Interface edits in a nanobody against lactoylglutathione lyase

The target is lactoylglutathione lyase, with the sequence: MVLDHIGFNVSDFPASKAFYLQALAPLGIVVAAEGDGWVMFGRPGKPQFWIGSFGGVPGPIHIAFAADNREKVRQFHEAALAAGGKDNGPPGLREHYHPNYYGAFVIGPDGHNIEAVCHAPPA

The starting nanobody, numbered sequentially rather than by an antibody scheme, is: QLQLVESGGGLVQAGGSLRLSCTASGSADLLGWFRQGPGKEREFVAVIDVAKGKTYYVDSVKGRFTISRDNAKNTLYLQMNSLKSEDTAVYYCAAFGVRGGWLQDYWGKGTRVTVSS

Predicted structure:
């Protein structure tokens, strides 16, 4: 894996935590560690995605999370919208990228473009 | 600029105890310990919120490991009791929320702990 972890500060920590907790759950991403004003997401005990309230907030970024299959991409999109995200691309093929590129996009807190993507062909 | 220096690693028998130390030059909002076992990904062990003194642990070490800090010495400790072979790892001291407006992490070079059966 090229990335070991990503971390950034958020402007509204309770709102950001609630969004990511709900949106990322279908992908099997859970709280690995948390405390007052910070949370580390990943697999149990293995943090890979961190947010906190320790200072400056970055401008909008794009992050794509890997999904095991297309159903997980659909579940991510539904959960992220239910968590208050703004639709930025419904679940579907993006064949001009790659024949099996199946992705969904939601604008989350602080304007970040959050994606779930699956490259595996359908089962 | 924050510098982290770990010490106290070594060879210990299962059921034994070991105390790790980390000297942290500078300030941070969170100080903690992570570990990486042979062929495994780095995993969370424990964190202390410096301002509030609250501690947080991964479930597998609760009741066996204690994180603490000596404010006067700027030293972070990890007391490891009832050690198991699965605790064998390189243990890293880490700092988060360092001044400068970014959620920026700093890591020590690590100290090796080997638990023999």
């Amino acid at each position: 894996m090229v990335l070991d972890h990503i971390g950034f500060n958020v402007s509204d920590f309770p709102a950001s935590k609630a969004f990511y907790l709900q949106a990322l759950a279908p992908l099997g991403i859970v709280v690995a560690a948390e405390g007052d004003g910070w949370v580390m997401f990943g697999r149990p005990g293995k943090p890979q995605f961190w947010i906190g309230s320790f200072g400056g907030v970055p401008g909008p970024i794009h992050i794509a999370f890997a999904a095991d299959n297309r159903e997980k991409v659909r579940q991510f999109h539904e959960a992220a919208l239910a968590a208050g995200g703004k639709d930025n691309g419904p679940p579907g093929l993006r064949e001009h990228y790659h024949p099996n590129y199946y992705g969904a996009f939601v604008i989350g807190p602080d304007g970040h473009n959050i994606e779930a993507v699956c490259h595996a062909p359908p089962a | 600029q924050l510098q982290l220096v770990e010490s106290g690693g070594g060879l210990v028998q299962a059921g034994g105890s070991l105390r790790l130390s980390c000297t942290a030059s500078g300030s941070a909002d969170l100080l903690g310990w992570f570990r990486q076992g042979p062929g495994k990904e780095r995993e969370f062990v424990a964190v202390i919120d410096v301002a509030k003194g609250k501690t947080y642990y991964v479930d597998s070490v609760k009741g066996r490991f204690t994180i603490s800090r000596d404010n006067a010495k700027n030293t972070l400790y990890l007391q490891m009791n009832s050690l198991k072979s699965e605790d064998t790892a390189v243990y890293y001291c880490a700092a988060f929320g360092v001044r400068g407006g970014w959620l920026q992490d700093y890591w020590g070079k690590g100290t090796r702990v080997t638990v023999s059966s």

All structures and binding outcomes here are predictions from a computed model of the interface, not measurements.

The first candidate carries G101→N and ranks lower than the starting design, which remains the current lead. The backbone of binder G101 hydrogen-bonds to target N9, whereas the asparagine variant cannot be placed reliably. Glycine's small size or flexibility may help this loop approach the target strand.

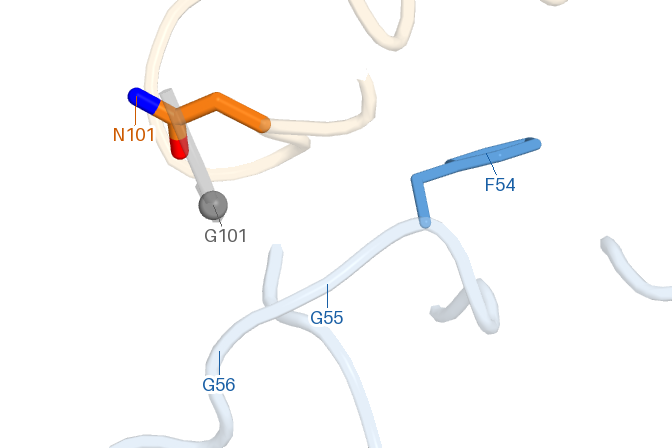
G101→N is overlaid on the earlier pose near target F54, G55 and G56, with the old side chain gray, the new one orange and target residues blue. Dashes in these pictures mark polar contacts in a single prediction; the text counts only contacts that most of the models share.

The edit L103→V is predicted to be damaging. Binder L103 lies against a largely hydrophobic patch formed by target G7, F8, W50, I51 and F54, and no dependable pose emerges with valine. The shorter side chain plausibly fills this patch less well.

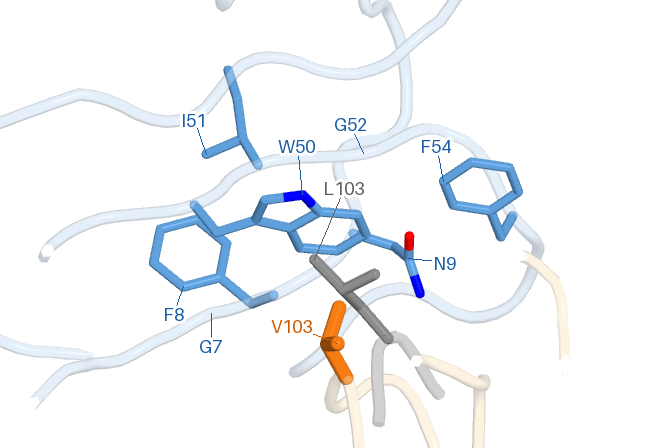
L103→V is shown among target residues including F8, W50, I51 and F54.

With Y56→W, the candidate ranks lower than the current lead. Binder Y56 rests on target strand residues E34, G35 and W38. Tryptophan is also aromatic but may be too bulky here, although its placement is too uncertain to show this.

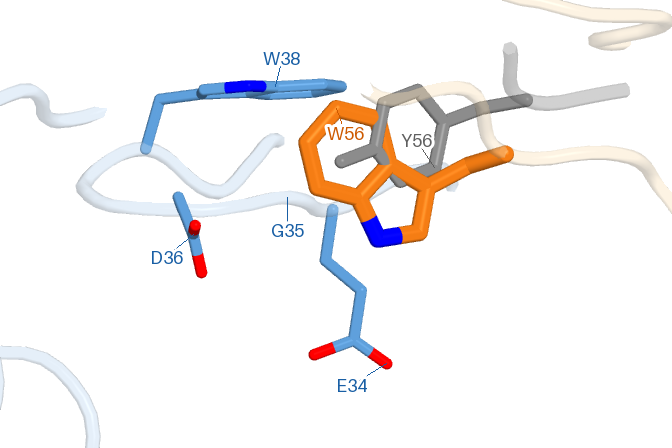
Y56→W is shown beside target E34, G35, D36 and W38.

L30→E ranks far lower. Binder L30 touches the aromatic rings of target W38 and F54, and the glutamate variant has no well-defined binding mode. A charge would probably be costly to bury against these rings.

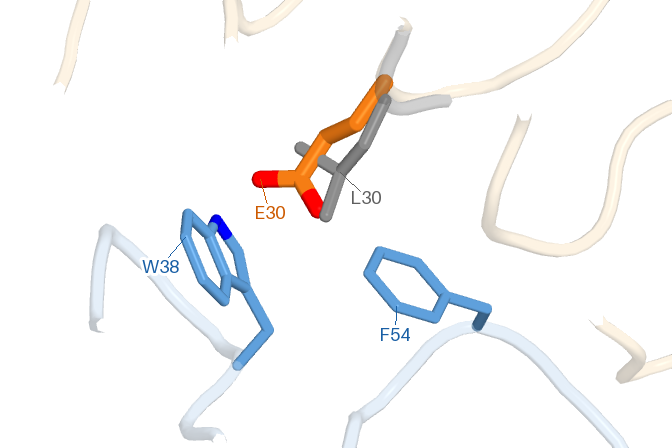
L30→E is overlaid on the earlier pose beside target W38 and F54.

For K52→L, the predicted effect is damaging. Binder K52 forms a salt bridge with D36 in a target loop, which leucine cannot do. Losing that pairing is a likely cause, though the variant yields no trustworthy pose.

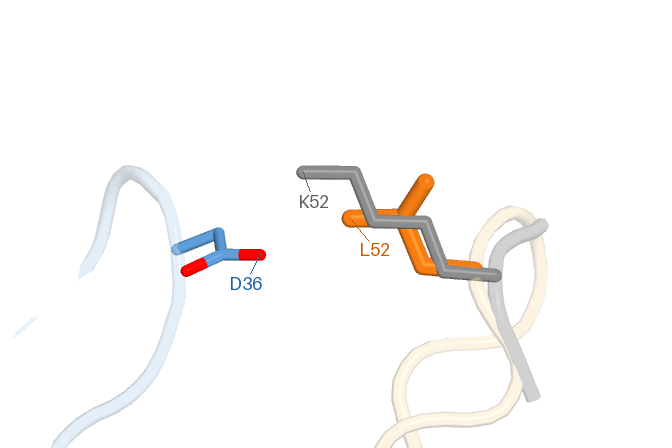
K52→L is overlaid on the earlier pose next to target D36.

The Y56→K candidate ranks far below the current lead. The binder gives up the ring that meets target E34, G35 and W38, and the model finds no convincing arrangement. Despite the acidic residues nearby, this site appears to prefer a flat ring to a flexible positive charge.

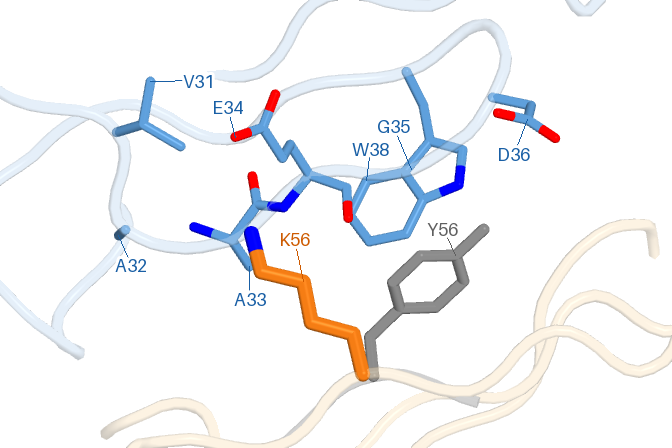
Y56→K is overlaid on the earlier pose near target E34, G35, D36 and W38.

V98→S ranks higher and becomes the current lead. Binder V98 has no consistent contact with the target, while serine hydrogen-bonds to target N9. Elsewhere, binder G101 now pairs backbone to backbone with target N9, binder W102 meets target I6, and binder E41 gains a salt bridge with target K46. The small polar side chain may help seat the whole loop along the target strand.

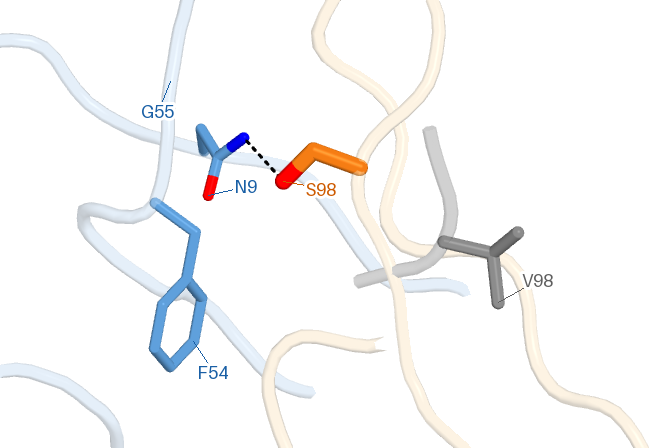
V98→S is shown near target N9, F54 and G55, with the old binder overlaid on the new pose.

Together, D29→N and D105→A are predicted to be advantageous, and both pass into the current lead. Binder residue 29 touches target F54 before and after. At binder position 105, alanine gives up a hydrogen bond to target H5 but stays against H5 and W50, and binder L103 gains a backbone hydrogen bond to target W50. Removing negative charge beside aromatic rings may help, but this candidate cannot separate the two edits.

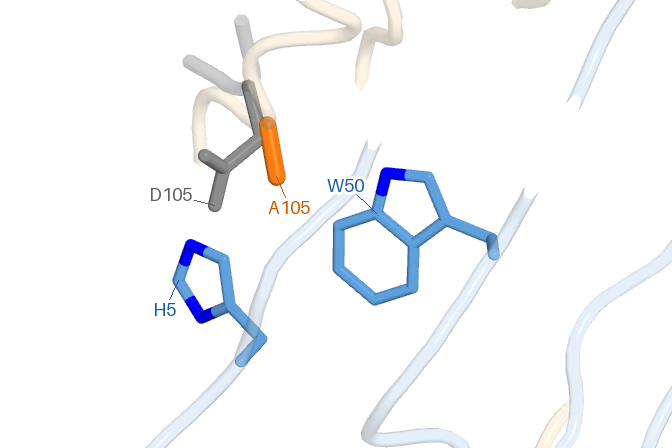
D105→A is shown beside target H5 and W50.

L103→N is predicted to be severely damaging. In the current lead, binder L103 contacts target G7, F8, N9, W50, I51 and F54, and its backbone hydrogen-bonds to G7 and W50. Asparagine only grazes target G7, F8 and N9. Since the two side chains are similar in size, the polar amide is the likely mismatch with this hydrophobic patch.

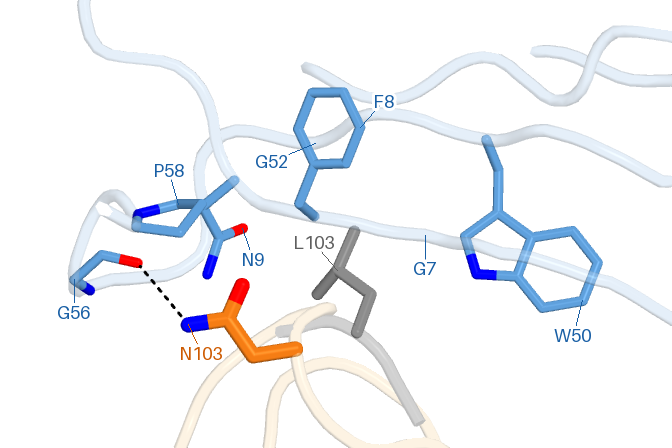
L103→N is shown with target residues including G7, F8, N9 and W50.

The candidate with F96→Y ranks lower. Either ring lies against target M40 and W50, but with tyrosine present, binder L103 loses its backbone hydrogen bond to target W50 and its contact with target F54. Accommodating the added hydroxyl may shift the rest of the binder loop.

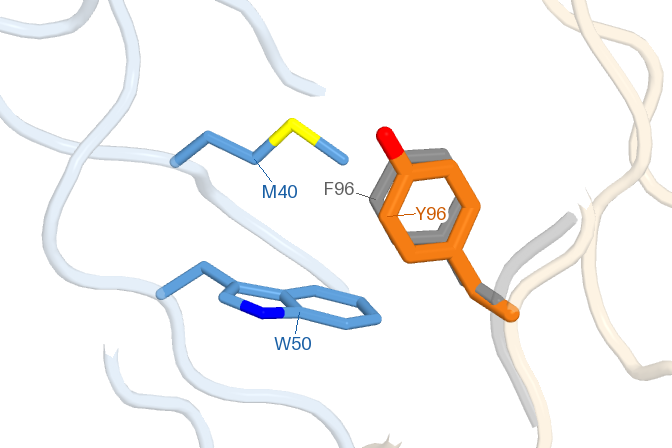
F96→Y is shown against target M40 and W50.

Combining G101→R with L103→V gives a candidate that ranks lower than the current lead. Arginine keeps the backbone pairing with target N9, reaches target G56, V57 and P58, and hydrogen-bonds to the V57 backbone. Valine retains the leucine's contacts except for target I51. Binder K54 gains a salt bridge with target D36, while binder W102 loses touch with target I6 and I61. The lost hydrophobic contacts may outweigh the additions. L103→V is already unfavorable alone, so the arginine's own effect is unresolved.

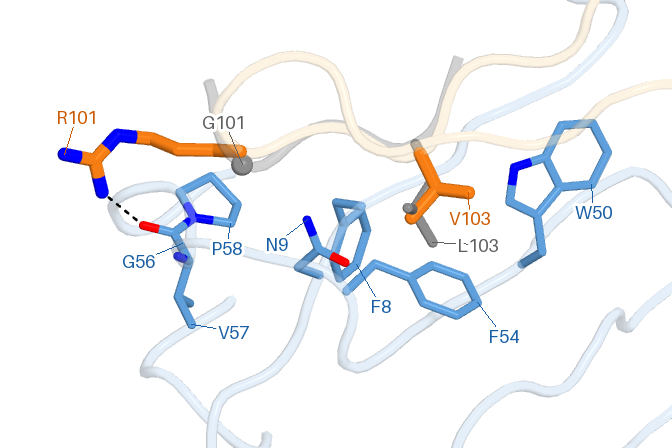
G101→R and L103→V are shown near target F8, N9, W50, F54 and G56 to P58.

Y56→P is predicted to be damaging. In the current lead, binder Y56 lies on target G35 and W38 and hydrogen-bonds to the backbone of target D36, whereas proline makes only glancing contact with the strand. Binder K52 and K54 engage target D36 more closely, but binder L103 loses its backbone bond to target W50. Along with the tryptophan and lysine results, this suggests that tyrosine's shape and hydroxyl suit the site.

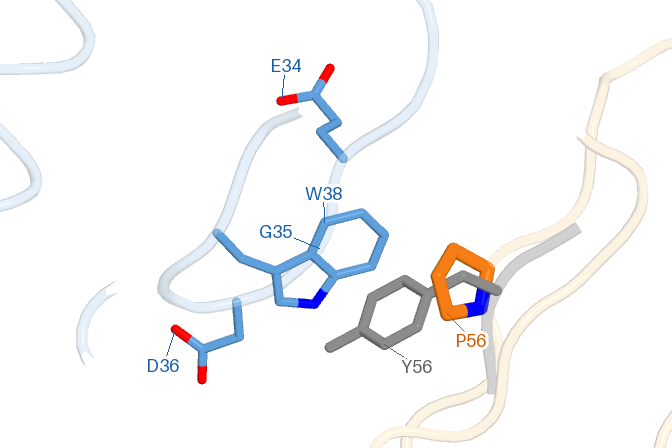
Y56→P is shown beside target E34, G35, D36 and W38.

N29→D is predicted to be tolerated, ranking about level with the current lead, which keeps N29. Both side chains touch target F54, although binder L103 loses its contact with target I51 in the variant. Because restoring aspartate changes the ranking so little, the earlier gain from the paired edits probably comes mainly from D105→A.

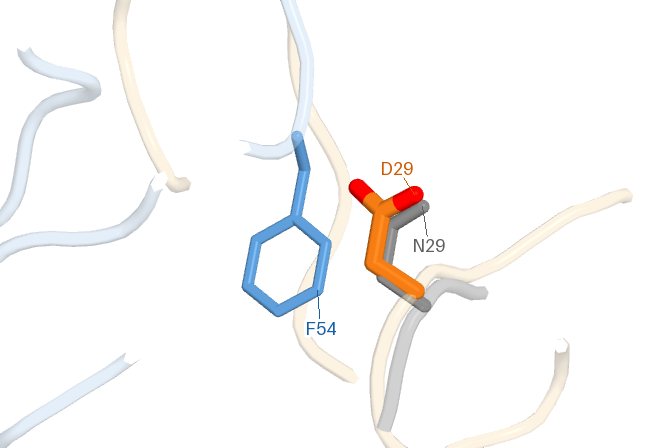
N29→D is shown next to target F54.

With G97→V, the candidate ranks higher and takes over as the current lead. Neither residue makes a steady contact with the target, so the contacts do not explain the gain. One possibility is that valine restricts the binder loop to a useful shape.

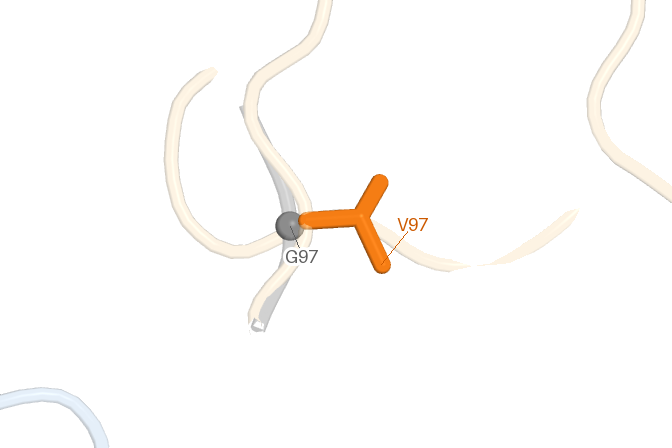
G97→V is shown with no target residue close enough to be drawn.

The L103→F candidate ranks lower. Phenylalanine preserves the backbone hydrogen bonds to target G7 and W50 and most of the packing, exchanging a contact with target N9 for one with target G52. So small a change does not clearly account for the result, but the rigid ring may fit less comfortably than leucine.

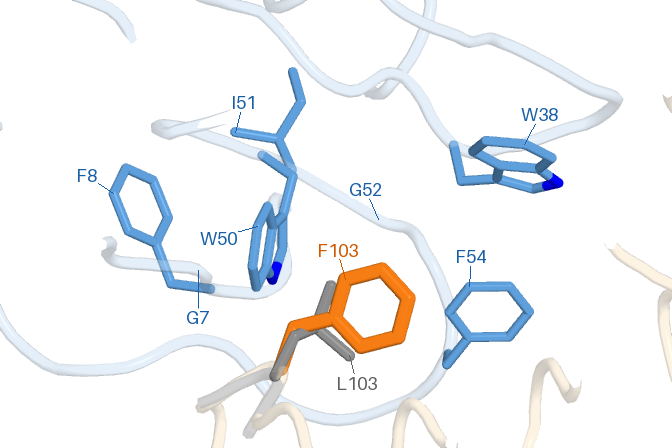
L103→F is shown among target residues including F8, W50, I51, G52 and F54.

The prediction for F96→N is that it is damaging. Binder F96 spans target M40 and W50, while asparagine reaches only W50. As with tyrosine here, binder L103 loses its backbone bond to target W50 and its contact with target F54, and a contact gained between binder A105 and target H5 does not compensate. A purely nonpolar ring at position 96 seems to support the placement of binder L103.

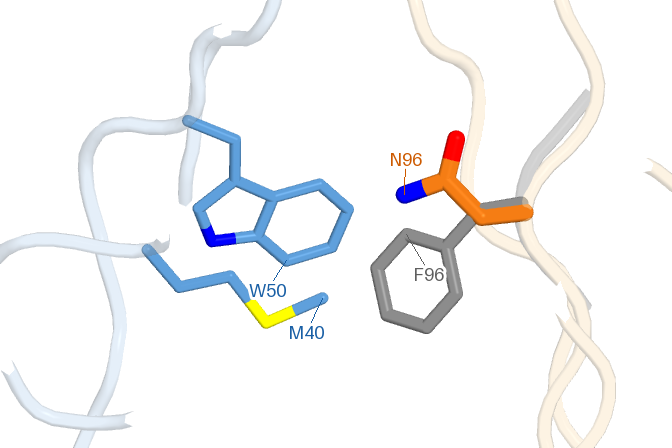
F96→N is shown beside target M40 and W50.

L30→Y ranks far lower than the current lead. Leucine fits against target W38 and F54, while the tyrosine variant cannot be positioned with confidence. Given the similar result with glutamate, the site probably needs a nonpolar side chain of moderate size.

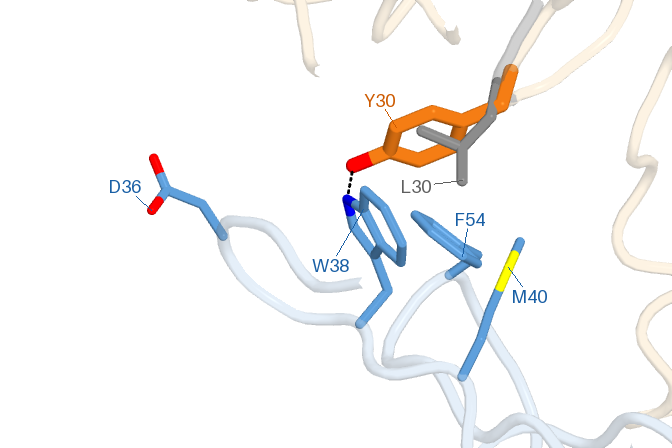
L30→Y is overlaid on the earlier pose near target D36, W38, M40 and F54.

The best design overall carries D29→N, G97→V, V98→S and D105→A. It ranks far higher than the starting nanobody, and its interface is predicted with moderate confidence.

Its sequence is: QLQLVESGGGLVQAGGSLRLSCTASGSANLLGWFRQGPGKEREFVAVIDVAKGKTYYVDSVKGRFTISRDNAKNTLYLQMNSLKSEDTAVYYCAAFVSRGGWLQAYWGKGTRVTVSS

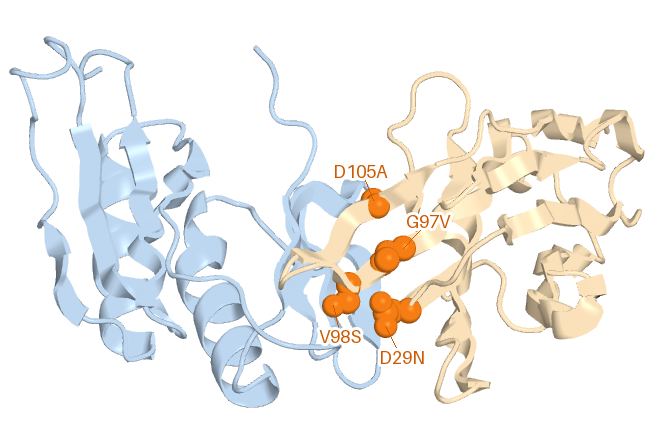
The whole final complex is shown with the target pale blue, the binder pale orange and the side chains that differ from the start as orange spheres.

Against this target, the predictions favor a closely fitted hydrophobic center. Binder L103 covers the patch around target F8, W50, I51 and F54, binder L30 meets target W38 and F54, and binder F96 spans target M40 and W50. Around that center, they favor tyrosine at binder position 56 against target G35 and W38, lysine at 52 to pair with target D36, and serine at 98 and glycine at 101 for hydrogen bonds to target N9. Valine is preferred to glycine at binder position 97, alanine probably suits 105 better than aspartate, and 29 accepts asparagine or aspartate.

The predictions weigh most heavily against glutamate or tyrosine at binder position 30, lysine at 56 and asparagine at 103. Even conservative edits such as L103→V, F96→Y and Y56→W rank lower, so the modeled interface appears to depend on side-chain size and shape as well as on chemical class.